# Fitting a nanobody to a YhbY family protein

How do you cover a greasy patch that is interspersed with charges? Nonpolar side chains gain from leaving water, while charged ones need new partners when they do. This largely helical site, on a YhbY family RNA-binding protein from Amygdalobacter, presents both kinds to a nanobody.

Every structure and outcome here is computed, not measured.

Target sequence: MTSKQRAFLIKLSHTLQANCQIGKAGLVEGNLQQLDAMLDKTELVKANVLPTFDTDLRDLANEIAKDIKAEVVIVIGRKIVFYRHSKELAKKGKALVLPR

Starting nanobody: EVKLVESGGGLVQPGGSLRLSCAASGSDFVLFKMGWYRQTPGKQRDLVADILLLGVTDYGDSVKGRFTISRDNTKNTVYLQMNSLKPEDTAVYYCYGRELVGPPYWGQGTQVTVSS

The two are predicted to dock like this:
Amino acid sequence: MTSKQRAFLIKLSHTLQANCQIGKAGLVEGNLQQLDAMLDKTELVKANVLPTFDTDLRDLANEIAKDIKAEVVIVIGRKIVFYRHSKELAKKGKALVLPR
Amino acid sequence: EVKLVESGGGLVQPGGSLRLSCAASGSDFVLFKMGWYRQTPGKQRDLVADILLLGVTDYGDSVKGRFTISRDNTKNTVYLQMNSLKPEDTAVYYCYGRELVGPPYWGQGTQVTVSS
């Protein structure tokens, strides 16, 4: 992902609500499955990391992104924005068009 | 308290196969990362393979194409299928697991010996 593409996605993410939560270890499987499904539906998801994770959220974001095969757009406070191209949306002509 | 219990090690001829298993007990939740490291005397532990919660895998260069890692999240168990074994695969194999945030857990190790 280029710096231009990242800046475009950051701008889009300003209006997103954090509609996905990343919580304690006992809920992580369900949280990641939900995040994976939301990326297929919207391509751009803002997730809120619950206070129970006391760690570098950038490292956490990178670990999650690897498992869901997504890009980390930005980490701000306790929120992480993920991007993943969706073939489902592309078939409907609704996929995000990233700048060159 | 999470405990990792390995099984499936042993003695095998070159070209043979073994399947290692490792079950996490004492946890009501699935570990985010599970996998295997191996160690020969006098050397550091080297990554053999690991697997993430949703199935993304990573392999050490020397085992790619010969070893396959898989997991069963309903049993909190990881498996390592080792095919086309070579004498250089002889080592103690340690199960490894970790929550998304937190310290690693290690098994006691199981010996794999590949010899004529």

Numbering runs sequentially along each chain, not by an antibody scheme. All edits fall in the nanobody's binding loops, CDR1 to CDR3.

## Trial 1

Problem: K33 in CDR1 grazes target E63, and R98 in CDR3 forms a salt bridge with it. Consider K33R with R98K. Does the pair raise, lower or preserve binding?

Solution: It lowers predicted binding, leaving no reliable pose. Both charges survive, so side-chain shape and reach probably matter.

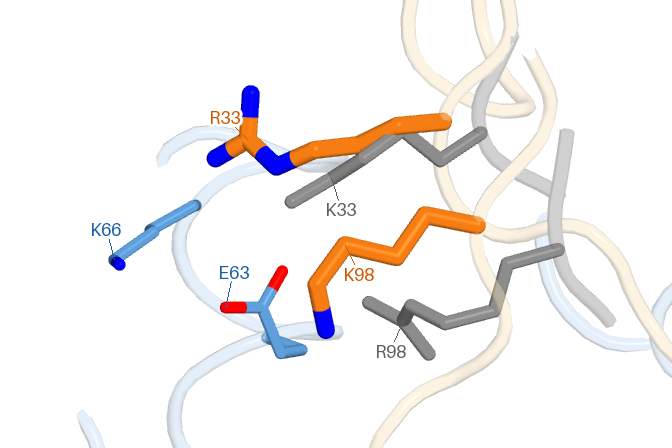
K33R and R98K near target E63 and K66, with old side chains gray, new ones orange and target residues blue. In every panel, a dashed line is a polar contact in that particular model; some don't hold up in repeat predictions, and the text doesn't count them.

## Trial 2

Problem: In CDR2, L52 rests against target K66 and D67. L54 meets target L32 and D67, hydrogen-bonding to the latter through its backbone. Can you tell whether L52I with L54N damages the interface?

Solution: Yes, predicted binding suffers badly, and no convincing pose emerges. Altered branching or a lost nonpolar contact could be responsible.

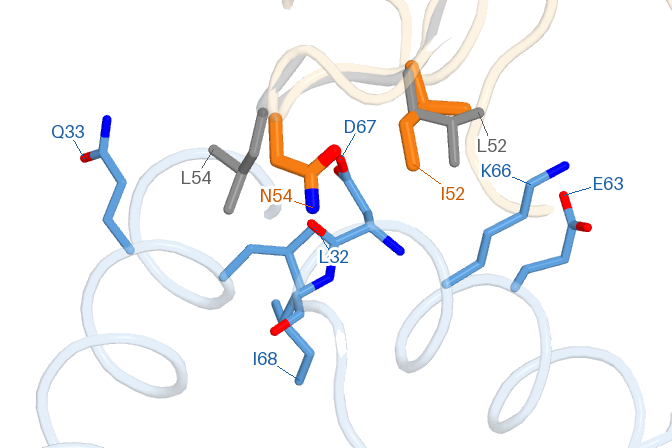
L52I and L54N, overlaid on the earlier pose, near target L32, K66 and D67.

## Trial 3

Problem: F32 in CDR1 lies against target L32, E63 and D67, while G55 in CDR2 skims D67. What is the net effect of F32L with G55D?

Solution: A large predicted loss, with placement uncertain. Leucine may not replace the ring's broad surface, and aspartate may repel target D67.

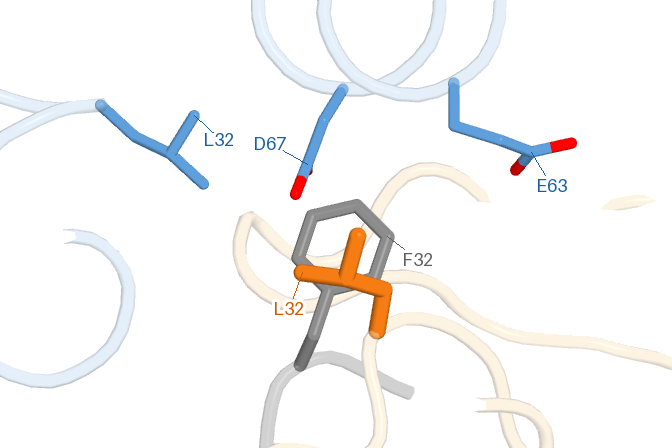
F32L beside target L32, E63 and D67.

## Trial 4

Problem: L52 and V56 in CDR2 both touch target K66 and D67, and V56 also reaches K69. What verdict would you give L52R with V56W?

Solution: Strongly unfavourable in the prediction, with no dependable pose. Both replacements are bulkier, and arginine may be unwelcome beside the target's lysines.

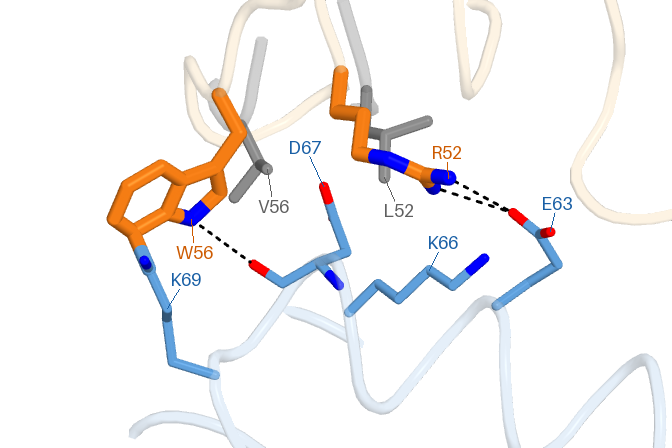
L52R and V56W near target K66, D67 and K69.

## Trial 5

Problem: L53 in CDR2 contacts target V28 and E29, and its backbone bonds to D67. L100 in CDR3 nestles among target V28, F53, L60 and I64. What does L53N with L100F do to binding?

Solution: It greatly weakens predicted binding, leaving the pose unresolved. Asparagine gives up nonpolar surface, and phenylalanine may crowd the hydrophobic patch.

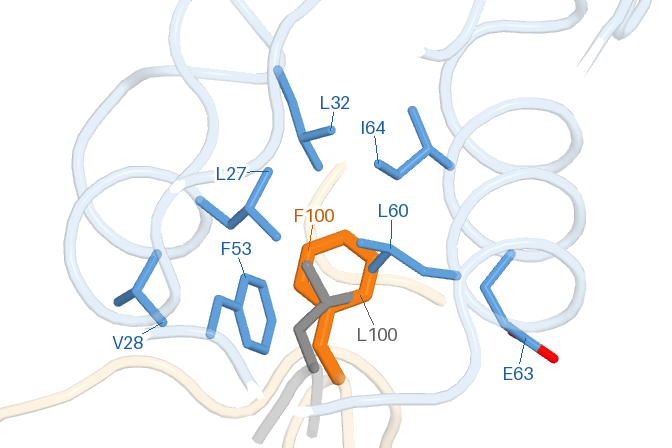
L100F among target V28, F53, L60 and I64.

## Trial 6

Problem: R98 pairs with target E63, while its neighbour E99 brushes target A25. Consider R98S with E99L. Does binding rise, fall or hold?

Solution: Predicted binding falls. Neither new residue keeps a steady contact, although binder L53 picks up target L32. The missing salt bridge is a plausible cause.

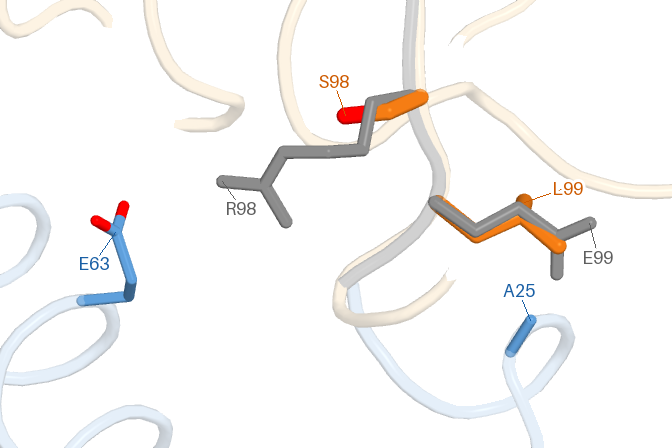
R98S and E99L with target A25 and E63.

## Trial 7

Problem: L52 leans on target K66 and D67, and V101 in CDR3 on target loop residues F53 and T55. Can you tell whether L52G with V101G harms the interface?

Solution: Yes, modelled binding drops sharply, with no trustworthy pose. Glycine removes packing and adds flexibility, but the cost cannot be assigned to either position.

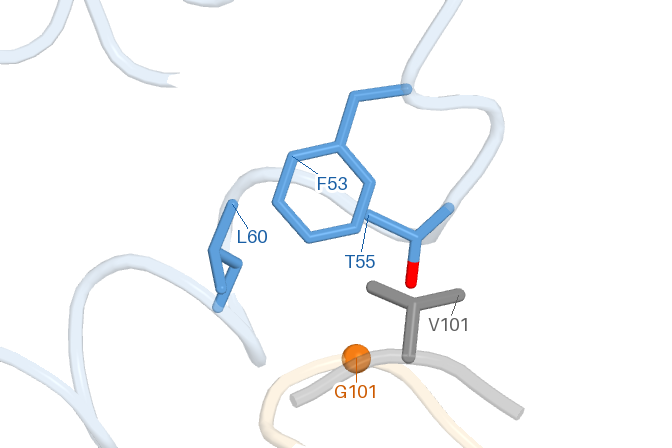
V101G near target F53, T55 and L60.

## Trial 8

Problem: F32 covers target L32, E63 and D67, and V101 touches target F53 and T55. What is the net effect of F32H with V101L?

Solution: A net loss in predicted binding, without a clear pose. Histidine's smaller, more polar ring may pack less well, or leucine may be too large.

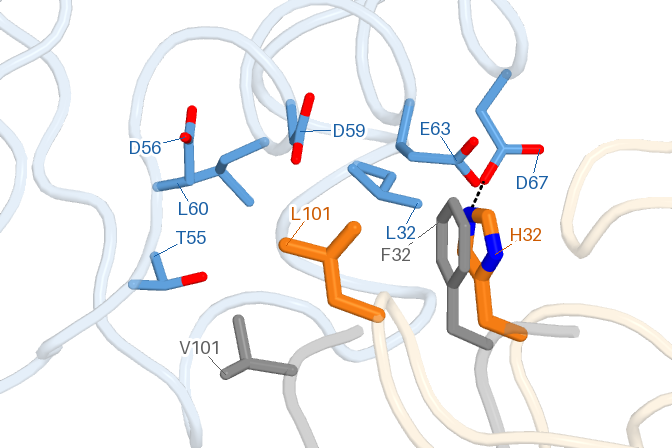
F32H and V101L near target L32, T55, E63 and D67.

## Trial 9

Problem: F29 in CDR1 sits on target A25 and G26, and V56 on target K66, D67 and K69. What verdict would you give F29Y with V56T?

Solution: Neutral; predicted binding is about flat. Y29 touches target V28, and T56 leaves target K69 but hydrogen-bonds to D67. Binder L53 trades target V28 for L32, and L100 loses target V28 and F53. Gains and losses may cancel. The starting nanobody remains the best design so far.

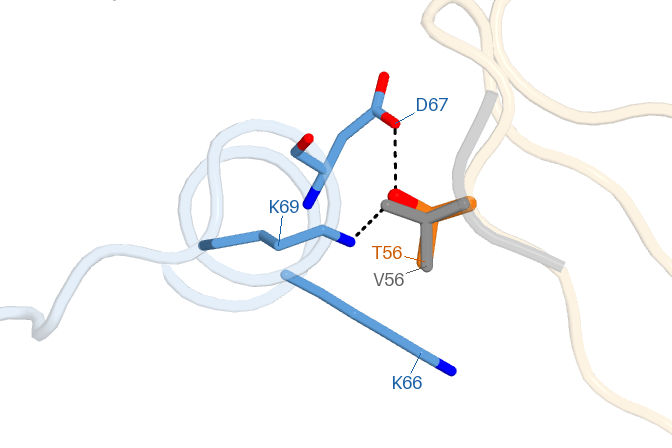
V56T beside target K66, D67 and K69.

## Trial 10

Problem: F29 contacts target A25 and G26, while V101 meets target F53 and T55. What does F29R with V101A do to binding?

Solution: It strengthens predicted binding, and both edits carry forward. R29 only grazes the old partners. A101 keeps its packing and adds a backbone hydrogen bond to target E63, while framework residue N73 gains packing against target E29. A smaller side chain may let CDR3 settle closer, though neither edit is tested alone.

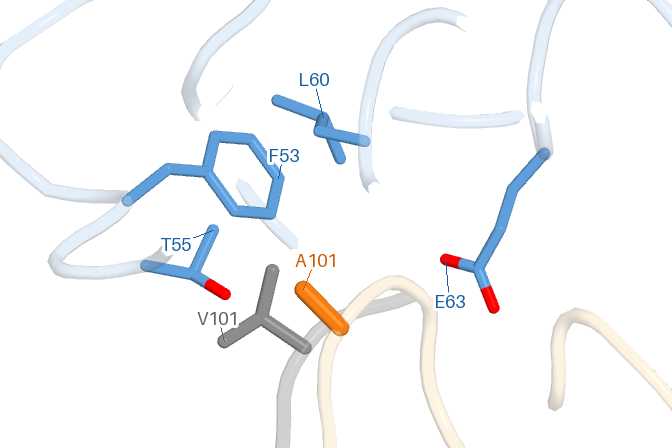
V101A with target F53, T55, L60 and E63.

## Trial 11

Problem: L54 touches target L32 and D67, and R98 pairs with target E63. Consider L54N with R98H. Do they raise, lower or preserve binding?

Solution: They lower predicted binding steeply, and no credible pose remains. Shorter, mostly neutral histidine probably cannot sustain the salt bridge, and asparagine may again suit target L32 poorly.

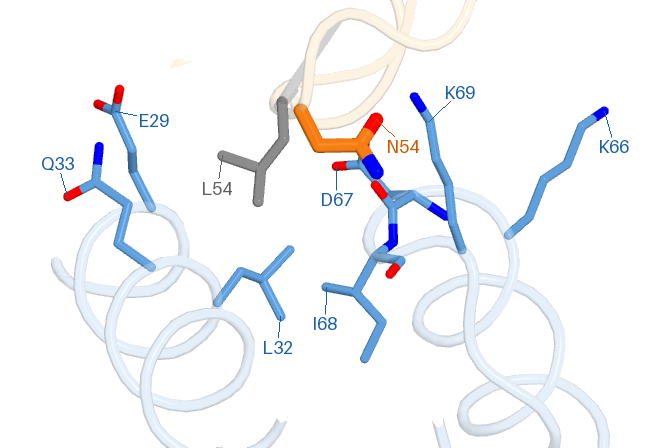
L54N, overlaid on the earlier pose, near target L32, Q33 and D67.

## Trial 12

Problem: F32 and L54 share target L32 and D67, with F32 also against E63. Can you tell whether F32Q with L54V damages the interface?

Solution: Yes, predicted binding suffers severely. There is no firm pose to inspect, but losing the ring and shortening the leucine could hollow out their shared packing.

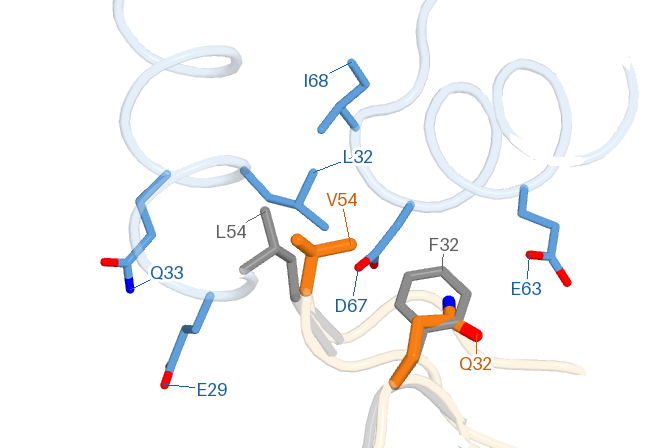
F32Q and L54V, overlaid on the earlier pose, near target L32, E63 and D67.

## Trial 13

Problem: F32 spans target L32, E63 and D67, while L53 engages target V28, E29 and D67. What is the net effect of F32N with L53P?

Solution: A large predicted loss. N32 hardly reaches target D67, and P53 rests on target L32. Binder V30 gains target V28, L100 swaps target V28 for L27, and A101 loses target F53. Proline has no backbone NH, which may explain why the hydrogen bond from binder position 53 disappears.

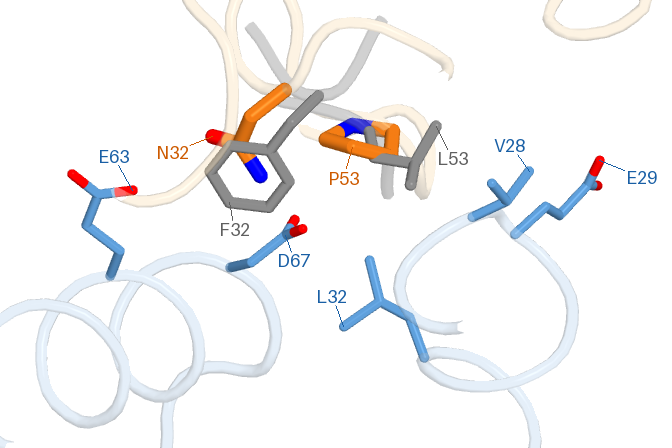
F32N and L53P near target V28, E29, L32 and D67.

## Trial 14

Problem: F32 meets target L32, E63 and D67, and L100 contacts target V28, F53, L60, E63 and I64. What verdict would you give F32N with L100I?

Solution: Unfavourable; predicted binding goes down. N32 hydrogen-bonds to target D67, I100 exchanges target V28 and F53 for L27, and binder L53 gains target L32. The new bond apparently cannot repay the lost packing.

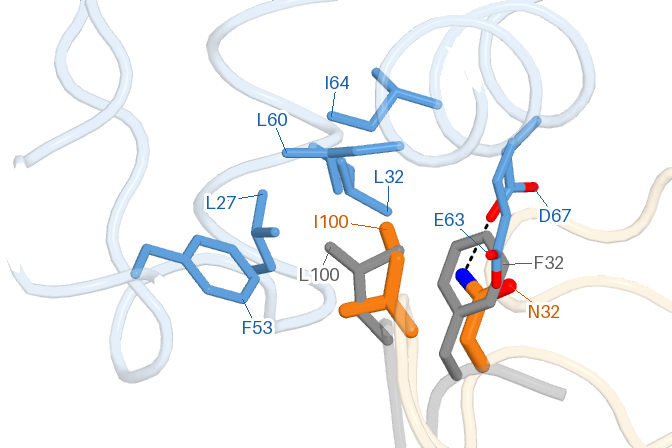
F32N and L100I among target L27, L60, I64 and D67.

## Trial 15

Problem: F32 touches target L32, E63 and D67. A101 contacts target F53 and T55 and bonds to E63. What does F32W with A101L do to binding?

Solution: It weakens predicted binding. W32 adds target I64 and a hydrogen bond to E63. L101 lies against target T55, D59, L60 and E63 but loses the backbone bond. Binder V56 loses target K66, and L100 loses target V28. The extra bulk may displace the loops.

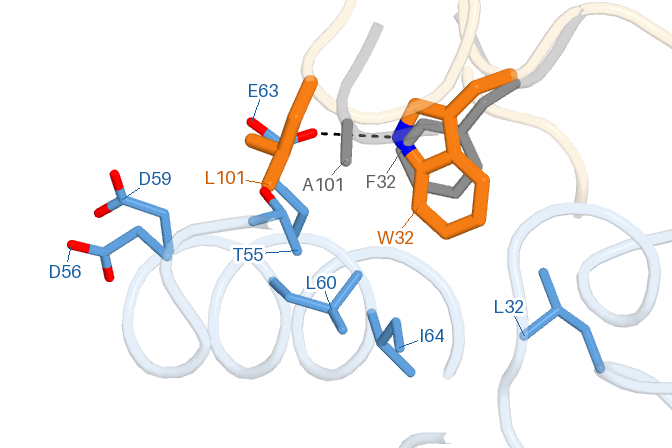
F32W and A101L near target L32, T55, E63 and I64.

## Trial 16

Problem: V30 in CDR1 scarcely reaches target E29, while A101 touches target F53 and T55 and bonds to E63. Consider V30R with A101G. Does binding rise, fall or hold?

Solution: Predicted binding rises, and both edits are kept. R30 forms a salt bridge with target E29, while G101 sheds its packing but retains the backbone bond. The new charge pair plausibly helps, though its contribution is not isolated. Glycine's acceptability here suggests that L52G was the costlier edit in trial 7.

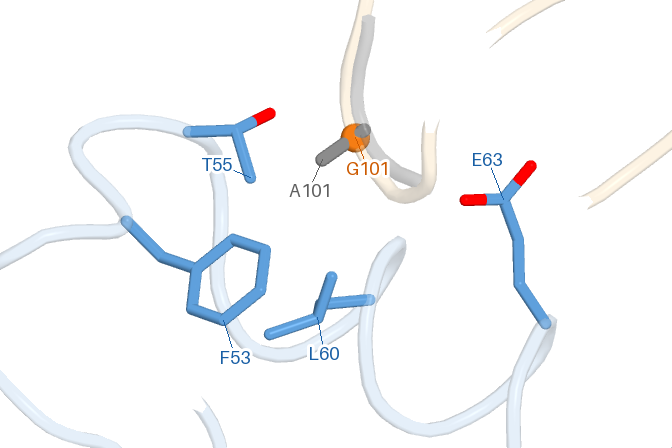
A101G near target F53, T55, L60 and E63.

## What this target wants

The overall best design carries F29R, V30R and V101G relative to the start. Its predicted binding is far better, with moderate confidence in the modelled interface.

Final nanobody: EVKLVESGGGLVQPGGSLRLSCAASGSDRRLFKMGWYRQTPGKQRDLVADILLLGVTDYGDSVKGRFTISRDNTKNTVYLQMNSLKPEDTAVYYCYGRELGGPPYWGQGTQVTVSS

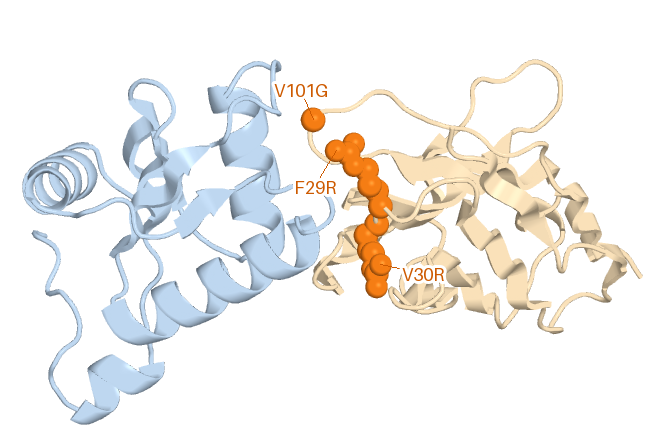
The final complex, with the target pale blue, the binder pale orange and side chains that differ from the start as orange spheres.

The predictions favour a nonpolar core on the binder: phenylalanine at 32, leucines at 52, 53 and 54, and L100 against target F53, L60 and I64. Binder position 56 takes valine and appears to tolerate threonine.

They also favour partners for the target's acids. Binder R30 and N73 engage target E29, R98 and the backbone of a small residue at 101 engage target E63, and the CDR2 backbone engages target D67.

Because edits come in pairs, individual blame is tentative. Still, the predictions argue against replacing binder F32 or R98, putting polar residues, glycine or proline into the CDR2 leucine run, or adding bulk at 100 or 101.